Mutating a minibinder against tRNA (Mo5U34)-methyltransferase

Target, the Hyphomicrobiales methyltransferase or possibly one domain of it: MLRDIGGWIKKLAGSSEQPPSGTGAQFDEYVNSAPSNQNAIDCVPGWNHALPPQTGVTAGKAFLYNDPRIIWAIEQFGSIENCNILELGPLEASHTYLIDKHNPKNIDAVEANRLAYLRCLIAKEILELKHAKFYLGNFVPWLENSDRRYDFIFMSGVLYHMHDPVRSLELVASRTDAFYLWTHYFDEEALPLSDPRRKAFLENTRTQNYRGIEIHLHERSYHNAWKDKAFCGGIFDQHYWMEKAELLNLIEALGFDDIRIAHDDPQHQSGPSLSIFARRSGDKSEKNEERK

Starting minibinder, 89 residues: MELSEDSRKALDIVKLIKEEGDFSLLRDVSEAAYEEGLTPSQARDGILKMVDIVINNDHPEVDEEIKELAKELKEKIESGELYYLHPLY

Backbone model:
């Protein structure tokens, strides 16, 4: 095996970085070409997601503008037309785009990452989102300081980044009768100690008791990933993954008795993951008929 | 004409991946990059450069089968399929 292969890769990565070049303008802050959506995309580095092909722009590579997880979530809820929606962690607004097409009353979209927030605003302009407002900040203190309620909350790709995932779910549960969650979970069979993805996990499992439920919190660190312009993790380096069964027990304890699971993938490339739709039972038929 | 040092290293790594029949060696390379303090995007860029060295090499030792594997690697890296090169790894 090659010695110092890490140093060699580092050398190659440095040679692939190009010196800054002008955008056809004398001054760096100006763009000297005709207006275009691509000029707007190029304002912010680190795009993770592609935009729909009809936009004609090049950004990231992940195709989430047709994400079946969000399509499934909306199908479980029924109709979000004229509903108050909260979206946590929109990142680059790909899911916001899907939600917006259903004509909700509004989408409050809360993003804590400054670069992701700017990408959301650019995406909103290019995609002409009609119902979304993006807020820059941490949703935890935002919800703690308000009694605002939503018809449906989207918590996709958020929970496993939280420093306090139990508190985060508790807050969401207090503000809605229905939510969608996509998250990674810890599963020792799917992530045995020999799996290289275990390097992100620290040997510091915490236990929390919530209403008689023992919850194991598996600590992770982002290591150097937080330095990446494309970084889409959480606010704190110290974050926790929950176990699937305990997560489901917690959701039930929070009062959600209509729990539907999809996209359960223990072999997901980034770790085990699943979708959960959770609703407080009352009368699902009556609740849907009350929609205007 | 002999292969440059970088071309030899790149070729050797791609050959080892072919011999093993999976991408586990590429994971080891990425982990070594992380130990040097690279971000996932930087590690990906360096590994893509390594793969391009093979794809774009006209030296007789770099046969078509090896180039095709390197192209397959490039596609997997660019698709985001390799979790250890994802920005959230």
């Amino acid at each position: 095996m090659l010695r110092d292969i890490g140093g060699w890769i580092k050398k190659l990565a440095g040679s692939s970085e190009q010196p800054p070049s002008g955008t056809g303008a004398q001054f760096d802050e100006y763009v000297n070409s005709a207006p275009s959506n691509q000029n707007a995309i190029d304002c912010v580095p680190g795009w993770n997601h592609a935009l729909p092909p009809q936009t004609g722009v090049t950004a990231g590579k992940a195709f989430l503008y047709n994400d079946p997880r969000i399509i499934w979530a909306i199908e479980q809820f029924g109709s979000i037309e004229n509903c108050n929606i909260l979206e946590l962690g929109p990142l680059e607004a790909s899911h916001t785009y899907l939600i917006d097409k259903h004509n909700p009353k509004n989408i409050d979209a809360v993003e804590a990452n400054r670069l992701a927030y700017l990408r959301c605003l650019i995406a909103k302009e290019i995609l002409e989102l009609k119902h979304a407002k993006f807020y820059l900040g941490n949703f935890v203190p935002w919800l703690e300081n308000s009694d605002r309620r939503y018809d449906f909350i989207f918590m996709s790709g958020v929970l496993y980044h939280m420093h306090d995932p139990v508190r985060s779910l508790e807050l969401v549960a207090s503000r809605t009768d229905a939510f969608y969650l996509w998250t990674h979970y810890f599963d020792e069979e799917a992530l045995p100690l020999s799996d290289p993805r275990r390097k992100a996990f620290l040997e510091n499992t915490r236990t929390q008791n919530y209403r008689g439920i023992e919850i194991h919190l598996h600590e992770r660190s982002y290591h150097n990933a937080w330095k990446d312009k494309a970084f889409c993790g959480g606010i704190f380096d110290q974050h926790y993954w929950m176990e699937k069964a305990e997560l489901l027990n917690l959701i039930e304890a929070l009062g959600f008795d209509d729990i539907r699971i999809a996209h359960d993938d223990p072999q997901h490339q980034s770790g085990p993951s699943l979708s959960i739709f959770a609703r407080r039972s009352g009368d699902k038929s009556e609740k849907n008929e009350e929609r205007k | 004409m002999e292969l440059s040092e970088d071309s030899r290293k790149a070729l050797d790594i791609v050959k080892l991946i072919k011999e093993e029949g999976d991408f586990s060696l590429l994971r080891d390379v990425s982990e070594a990059a992380y130990e040097e303090g690279l971000t996932p995007s930087q590690a990906r860029d360096g590994i893509l450069k390594m793969v391009d060295i093979v794809i774009n090499n006209d030296h007789p030792e770099v046969d078509e089968e090896i180039k095709e594997l390197a192209k397959e690697l490039k596609e997997k890296i660019e698709s985001g399929e390799l979790y250890y090169l994802h920005p959230l790894y």

The site had two parts. The binder's first three helices gathered around the target's N-terminal helix, which presented hydrophobic Ile5, Trp8, Ile9 and Leu12. The binder also reached a more polar surface around target Pro196, Lys199 and the stretch from Asn224 to Cys232. All structures and binding outcomes here came from computational prediction, not measurement. Every mutation was made in the binder, on the best design so far, called the current lead.

When it came to p.Met50Arg/p.Tyr89Trp, predicted binding got worse. Binder Met50 had rested against target Trp8, while Tyr89, the binder's last residue, had only grazed target Arg197 and Tyr222. The variant could not be placed reliably, so its contacts were unknown. A charge beside the hydrophobic helix may have been costly, but so may the larger terminal ring.

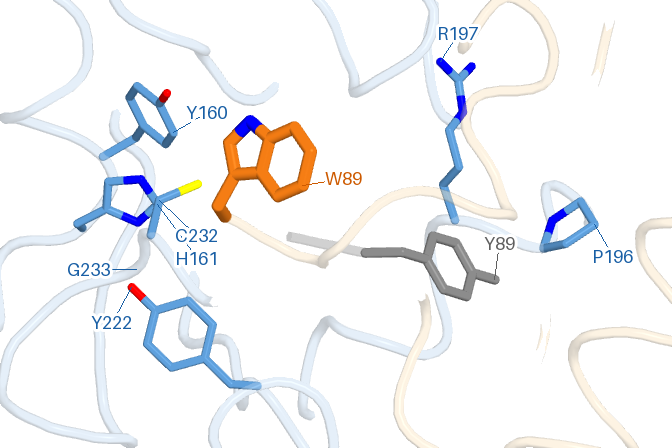
The p.Tyr89Trp mutation, overlaid on the earlier pose near target Arg197 and Tyr222, with the old side chain gray, the new one orange and target residues blue. Dashes in these pictures mark polar contacts in a single prediction; the text goes by what most predictions agree on, which may be fewer bonds.

The predicted affinity of p.Arg27Ala/p.Glu36Lys was about the same as the current lead's. Binder position 27 gave up its contact with target Pro196. Lys36 stayed against target Gly6 and Gly7 and added a salt bridge to target Asp4. Other contacts came and went, so gains and losses may have cancelled. Neither mutation was kept.

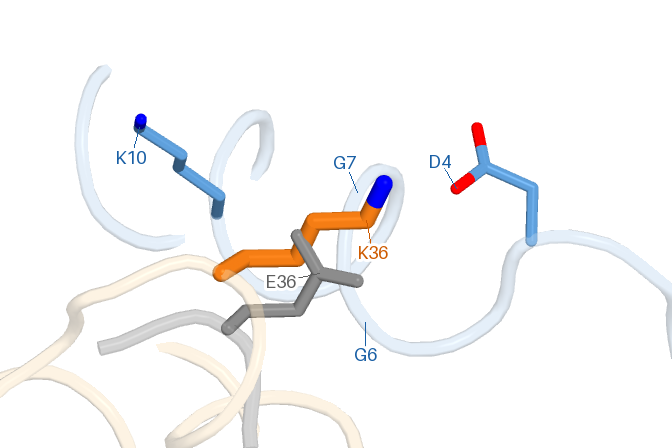
The p.Glu36Lys mutation beside target Asp4, Gly6 and Gly7.

The takeaway for p.Asp6Phe/p.Arg27Phe was that modelled binding deteriorated. Binder Asp6 had hydrogen-bonded to target Trp8 and formed a salt bridge with target Lys11, and a phenylalanine side chain can do neither. That loss was a plausible cause, but no trustworthy pose emerged, and the ring replacing Arg27 near target Pro196 could also have contributed.

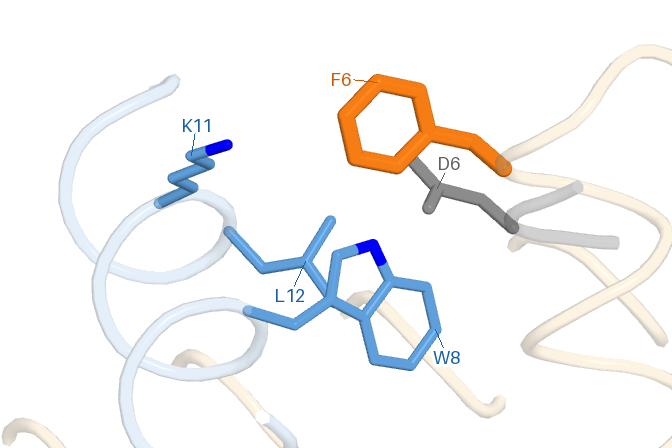
The p.Asp6Phe mutation near target Trp8, Lys11 and Leu12.

With p.Asp12Glu/p.His86Phe, predicted binding got far better. Neither original residue had held a steady target contact. The longer Glu12 reached target Met1, while Phe86 still made no lasting contact. Elsewhere, binder Leu38 gained a backbone hydrogen bond to target Asn224, and binder Pro40 and Ile53 met target Asp228 and Leu12, respectively. The binder may have seated better overall, though the contacts did not fully explain so large a gain. This pair became the current lead.

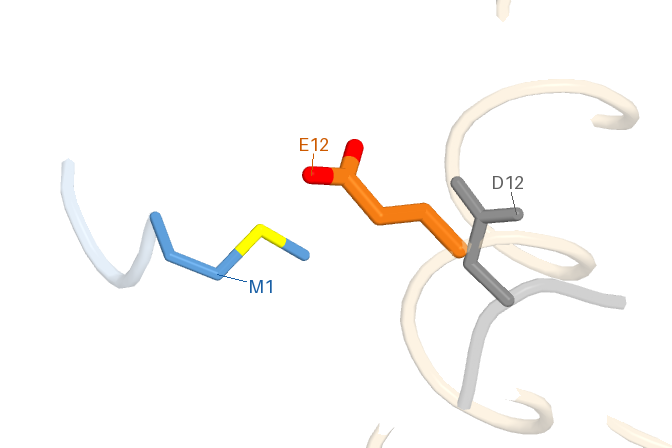
The p.Asp12Glu mutation beside target Met1.

Compared with that lead, p.Ala10Val/p.Met50Phe had far lower predicted affinity. Binder Val10 pressed against target Trp8, which alanine had only brushed, and Phe50 extended methionine's Trp8 contact to target Ile5 and Ile9. However, binder Ile13 lost target Trp8, and binder Leu16 lost target Met1. The added bulk may have crowded the target helix out of a snug fit.

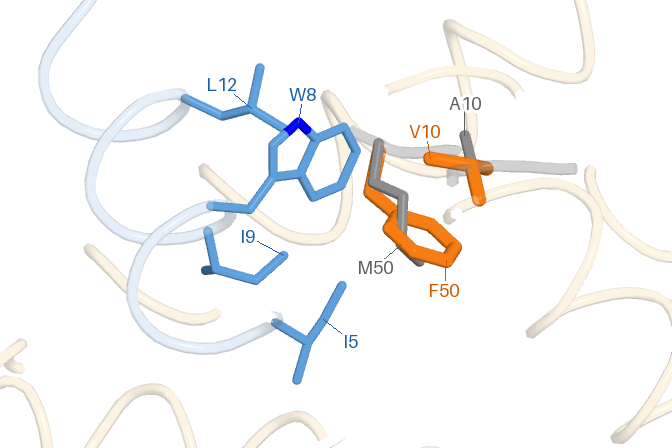
The p.Ala10Val/p.Met50Phe mutations around target Ile5, Trp8, Ile9 and Leu12.

The result for p.Ile13Val/p.Tyr89Phe was that modelled binding held about steady. The shorter Val13 barely reached target Ile5 and Trp8, both of which isoleucine had contacted. In the current lead, binder Tyr89 sat in a pocket of target Tyr160, His161, His184, Tyr222, Cys232 and Ser270. Phenylalanine kept that packing but lost hydrogen bonds to target His184, Ser270 and Arg220, suggesting that the ring mattered more than these bonds. The lead was unchanged.

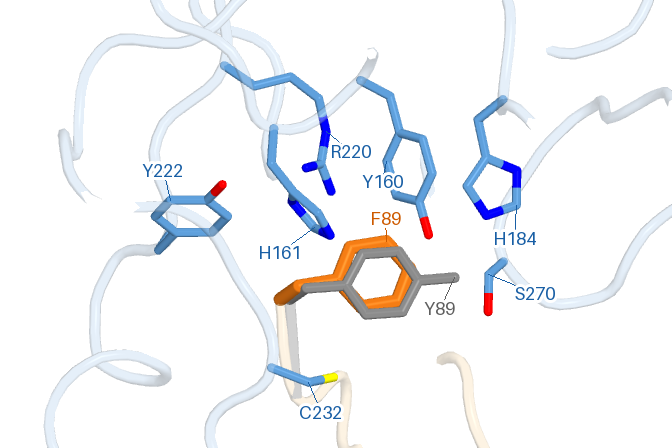
The p.Tyr89Phe mutation among target Tyr160, His161, His184, Tyr222 and Ser270.

As for p.Tyr34Trp/p.Tyr89Phe, predicted binding got far worse. Binder position 34 kept its backbone hydrogen bond to target Asn224, and Phe89 again filled the pocket without tyrosine's hydrogen bonds. Since the previous variant had tolerated Phe89, suspicion fell on the bulkier Trp34, but the contacts did not explain the drop.

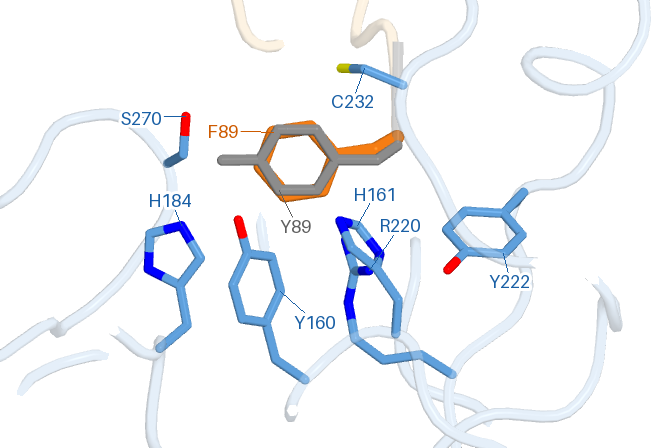
The p.Tyr89Phe mutation with target His184, Arg220, Tyr222, Cys232 and Ser270.

The p.Arg27Leu/p.Val29Ile variant had higher predicted affinity than the current lead. Binder Leu27 kept arginine's contact with target Pro196 and added one with Lys199, while Ile29, like valine, lay against target Ile5 and Ile9. Leucine may have suited the proline ring and the lysine's hydrocarbon stem, and isoleucine may have filled its space more fully. The gain came even though binder Glu36 now sat close to the like-charged target Asp4. Both mutations were carried forward in the new lead.

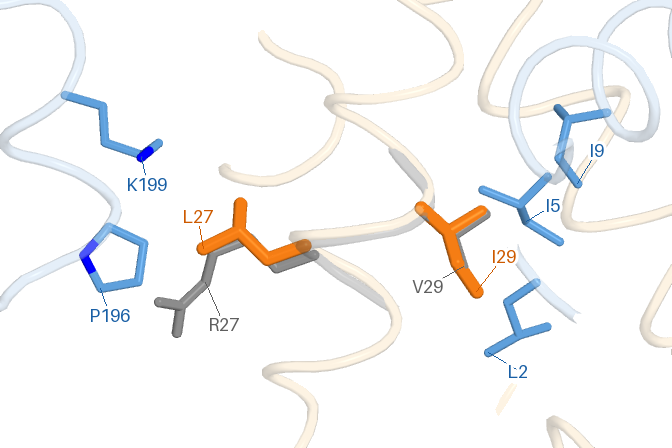
The p.Arg27Leu/p.Val29Ile mutations with target Pro196, Lys199, Ile5 and Ile9.

The takeaway for p.Ala32Asn/p.Leu88Ile was a decline in modelled binding. Binder Asn32 put a polar amide against target Ile5, which alanine had scarcely touched. Ile88 retained the backbone hydrogen bond with target Cys232 and the contact with Ala230, but traded packing against target Asp228 for Cys232. Binder Tyr34 also lost its bond to target Asn224. Either extra size at 32 or altered branching at 88 could have disturbed the fit.

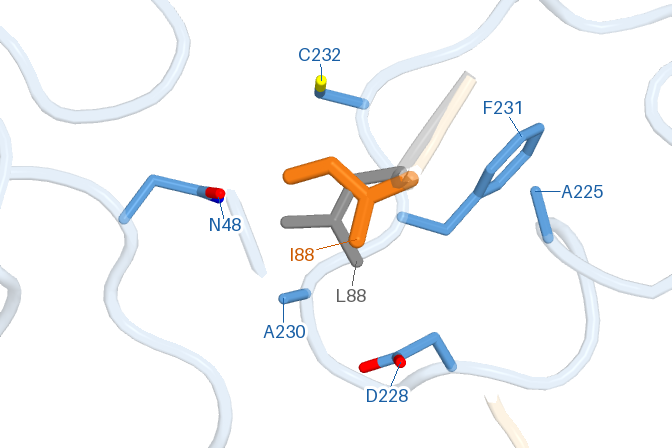
The p.Leu88Ile mutation near target Asp228, Ala230 and Cys232.

When it came to p.Ile29Gly/p.Ala32Leu, predicted binding got far worse. Binder Gly29 nearly lost touch with target Ile5 and Ile9. Leu32 reached target Leu2 and Ile5, while binder Ile53 came away from target Leu12. Glycine probably left a hydrophobic gap and may have weakened the binder's helix, though a larger residue at 32 was again a possible contributor.

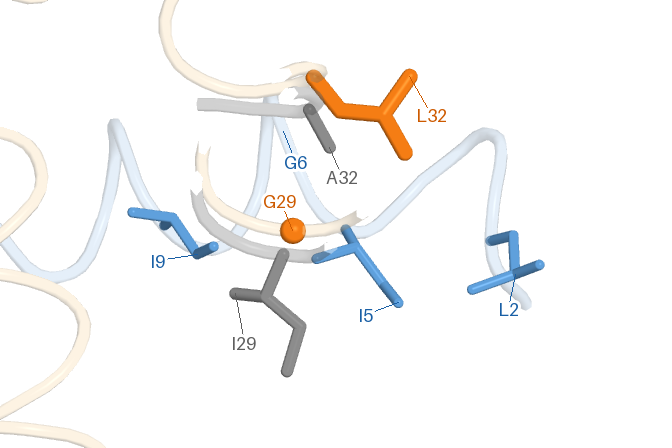
The p.Ile29Gly/p.Ala32Leu mutations beside target Leu2, Ile5 and Ile9.

Predicted affinity for p.Leu88Thr/p.Tyr89Ser was far below the current lead's. Binder Thr88 kept the backbone bond with target Cys232 but shed leucine's packing against target Asp228 and Ala230. Of tyrosine's pocket contacts, Ser89 retained only target Cys232, with no hydrogen bonds. These small polar side chains apparently could not fill the space, and the backbone bond was not enough to compensate.

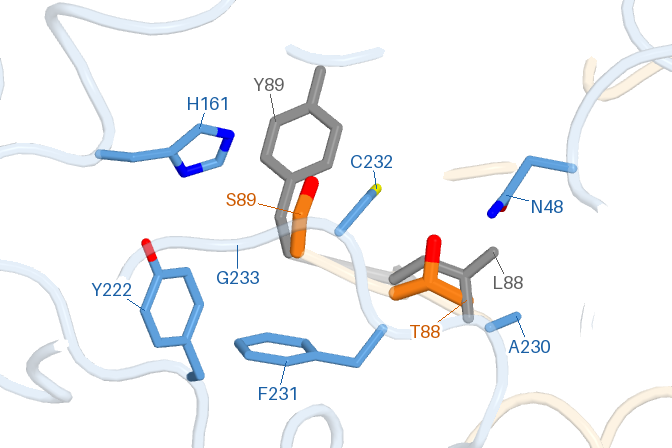
The p.Leu88Thr/p.Tyr89Ser mutations near target His161, Tyr222, Ala230 and Cys232.

The result for p.Ala10Leu/p.Pro40Gly was a steep deterioration in modelled binding. Binder Leu10 contacted target Trp8, as alanine did in this lead. Pro40 had nestled against target Ala225 and Asp228, whereas glycine only skimmed Asp228. Binder Leu27 also lost target Lys199, and binder Tyr34 its bond to target Asn224. Losing proline's rigidity may have loosened the start of the third helix, while added bulk at 10 remained another suspect.

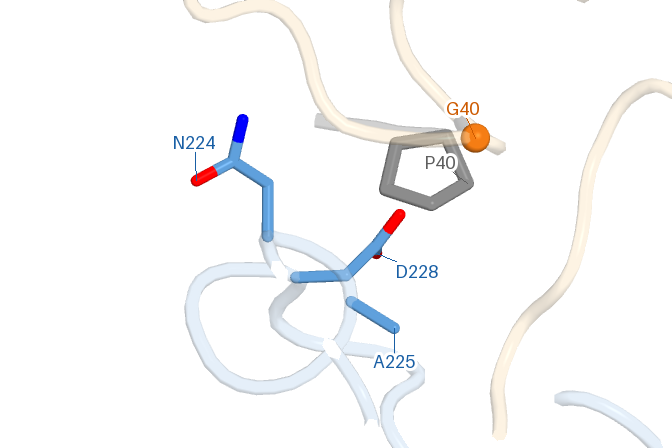
The p.Pro40Gly mutation beside target Asn224, Ala225 and Asp228.

With p.Ser41Asp/p.Lys49Arg, predicted binding got far worse. Binder Ser41 had hydrogen-bonded to target Asp228 through both backbone and side chain. Aspartate kept only the backbone bond and brought two negative charges together. Binder Arg49 preserved the contact with target Leu12 and added a hydrogen bond to target Ser15. Repulsion at 41 therefore seemed the likelier cause, although it was not tested alone.

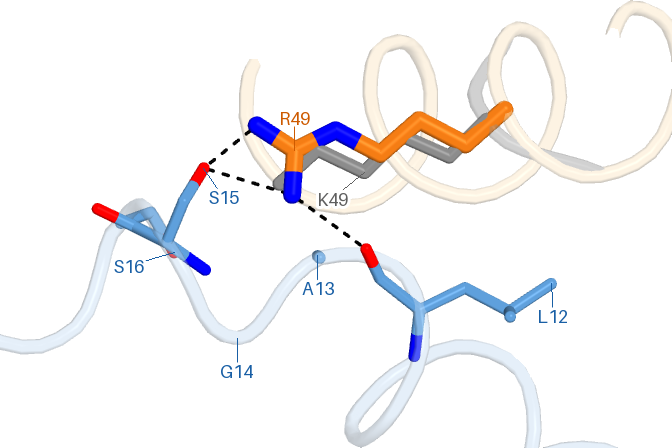
The p.Lys49Arg mutation near target Leu12 and Ser15.

The p.Arg44Trp/p.Tyr89Phe variant's predicted affinity was far lower than the current lead's. Binder Arg44 had just reached target Lys61, and tryptophan found no stable partner. This time Phe89 lost most of the pocket and the hydrogen bonds, touching only target Phe231 and Cys232. Binder Ala33 and Tyr83 also lost target Ile9 and Ser270, respectively. Trp44 may have shifted the binder, with phenylalanine less able than tyrosine to hold the tail in place.

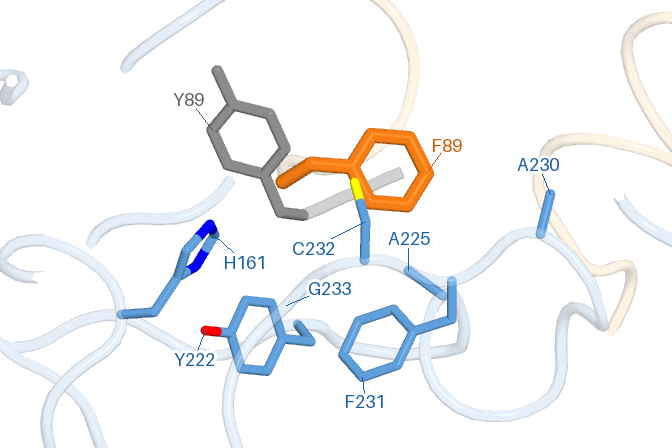
The p.Tyr89Phe mutation near target Tyr222, Phe231 and Cys232.

The best design overall was p.Asp12Glu/p.Arg27Leu/p.Val29Ile/p.His86Phe, with a confidently modelled interface and far better predicted binding than the start.

Final minibinder: MELSEDSRKALEIVKLIKEEGDFSLLLDISEAAYEEGLTPSQARDGILKMVDIVINNDHPEVDEEIKELAKELKEKIESGELYYLFPLY

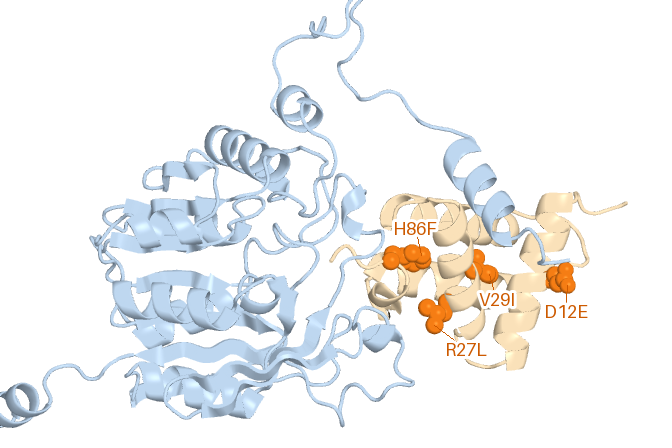
The final complex, with the target pale blue, the binder pale orange and side chains that differ from the start as orange spheres.

Because mutations came in pairs, preferences at single positions remained inferences. Around the target's N-terminal helix, the predictions favored moderate hydrophobic side chains at binder Ile13, Ile29 and Met50, small alanines at 10 and 32, and Asp6 paired with target Trp8 and Lys11. On the other surface, they favored binder Leu27 and Glu31 by target Lys199, rigid Pro40, and the neutral hydroxyls of Thr39 and Ser41 for target Asp228. At the binder's tail, they favored Leu88 and an aromatic ring at 89 to fill the pocket by target His161 and Tyr222, with tyrosine the safest choice. Glu12 and Phe86 were worth keeping together despite little direct contact. The predictions argued against crowding target Trp8, placing an acid beside target Asp228, glycine at binder 29 or 40, tryptophan at 34 or 44, and small polar residues in the tail.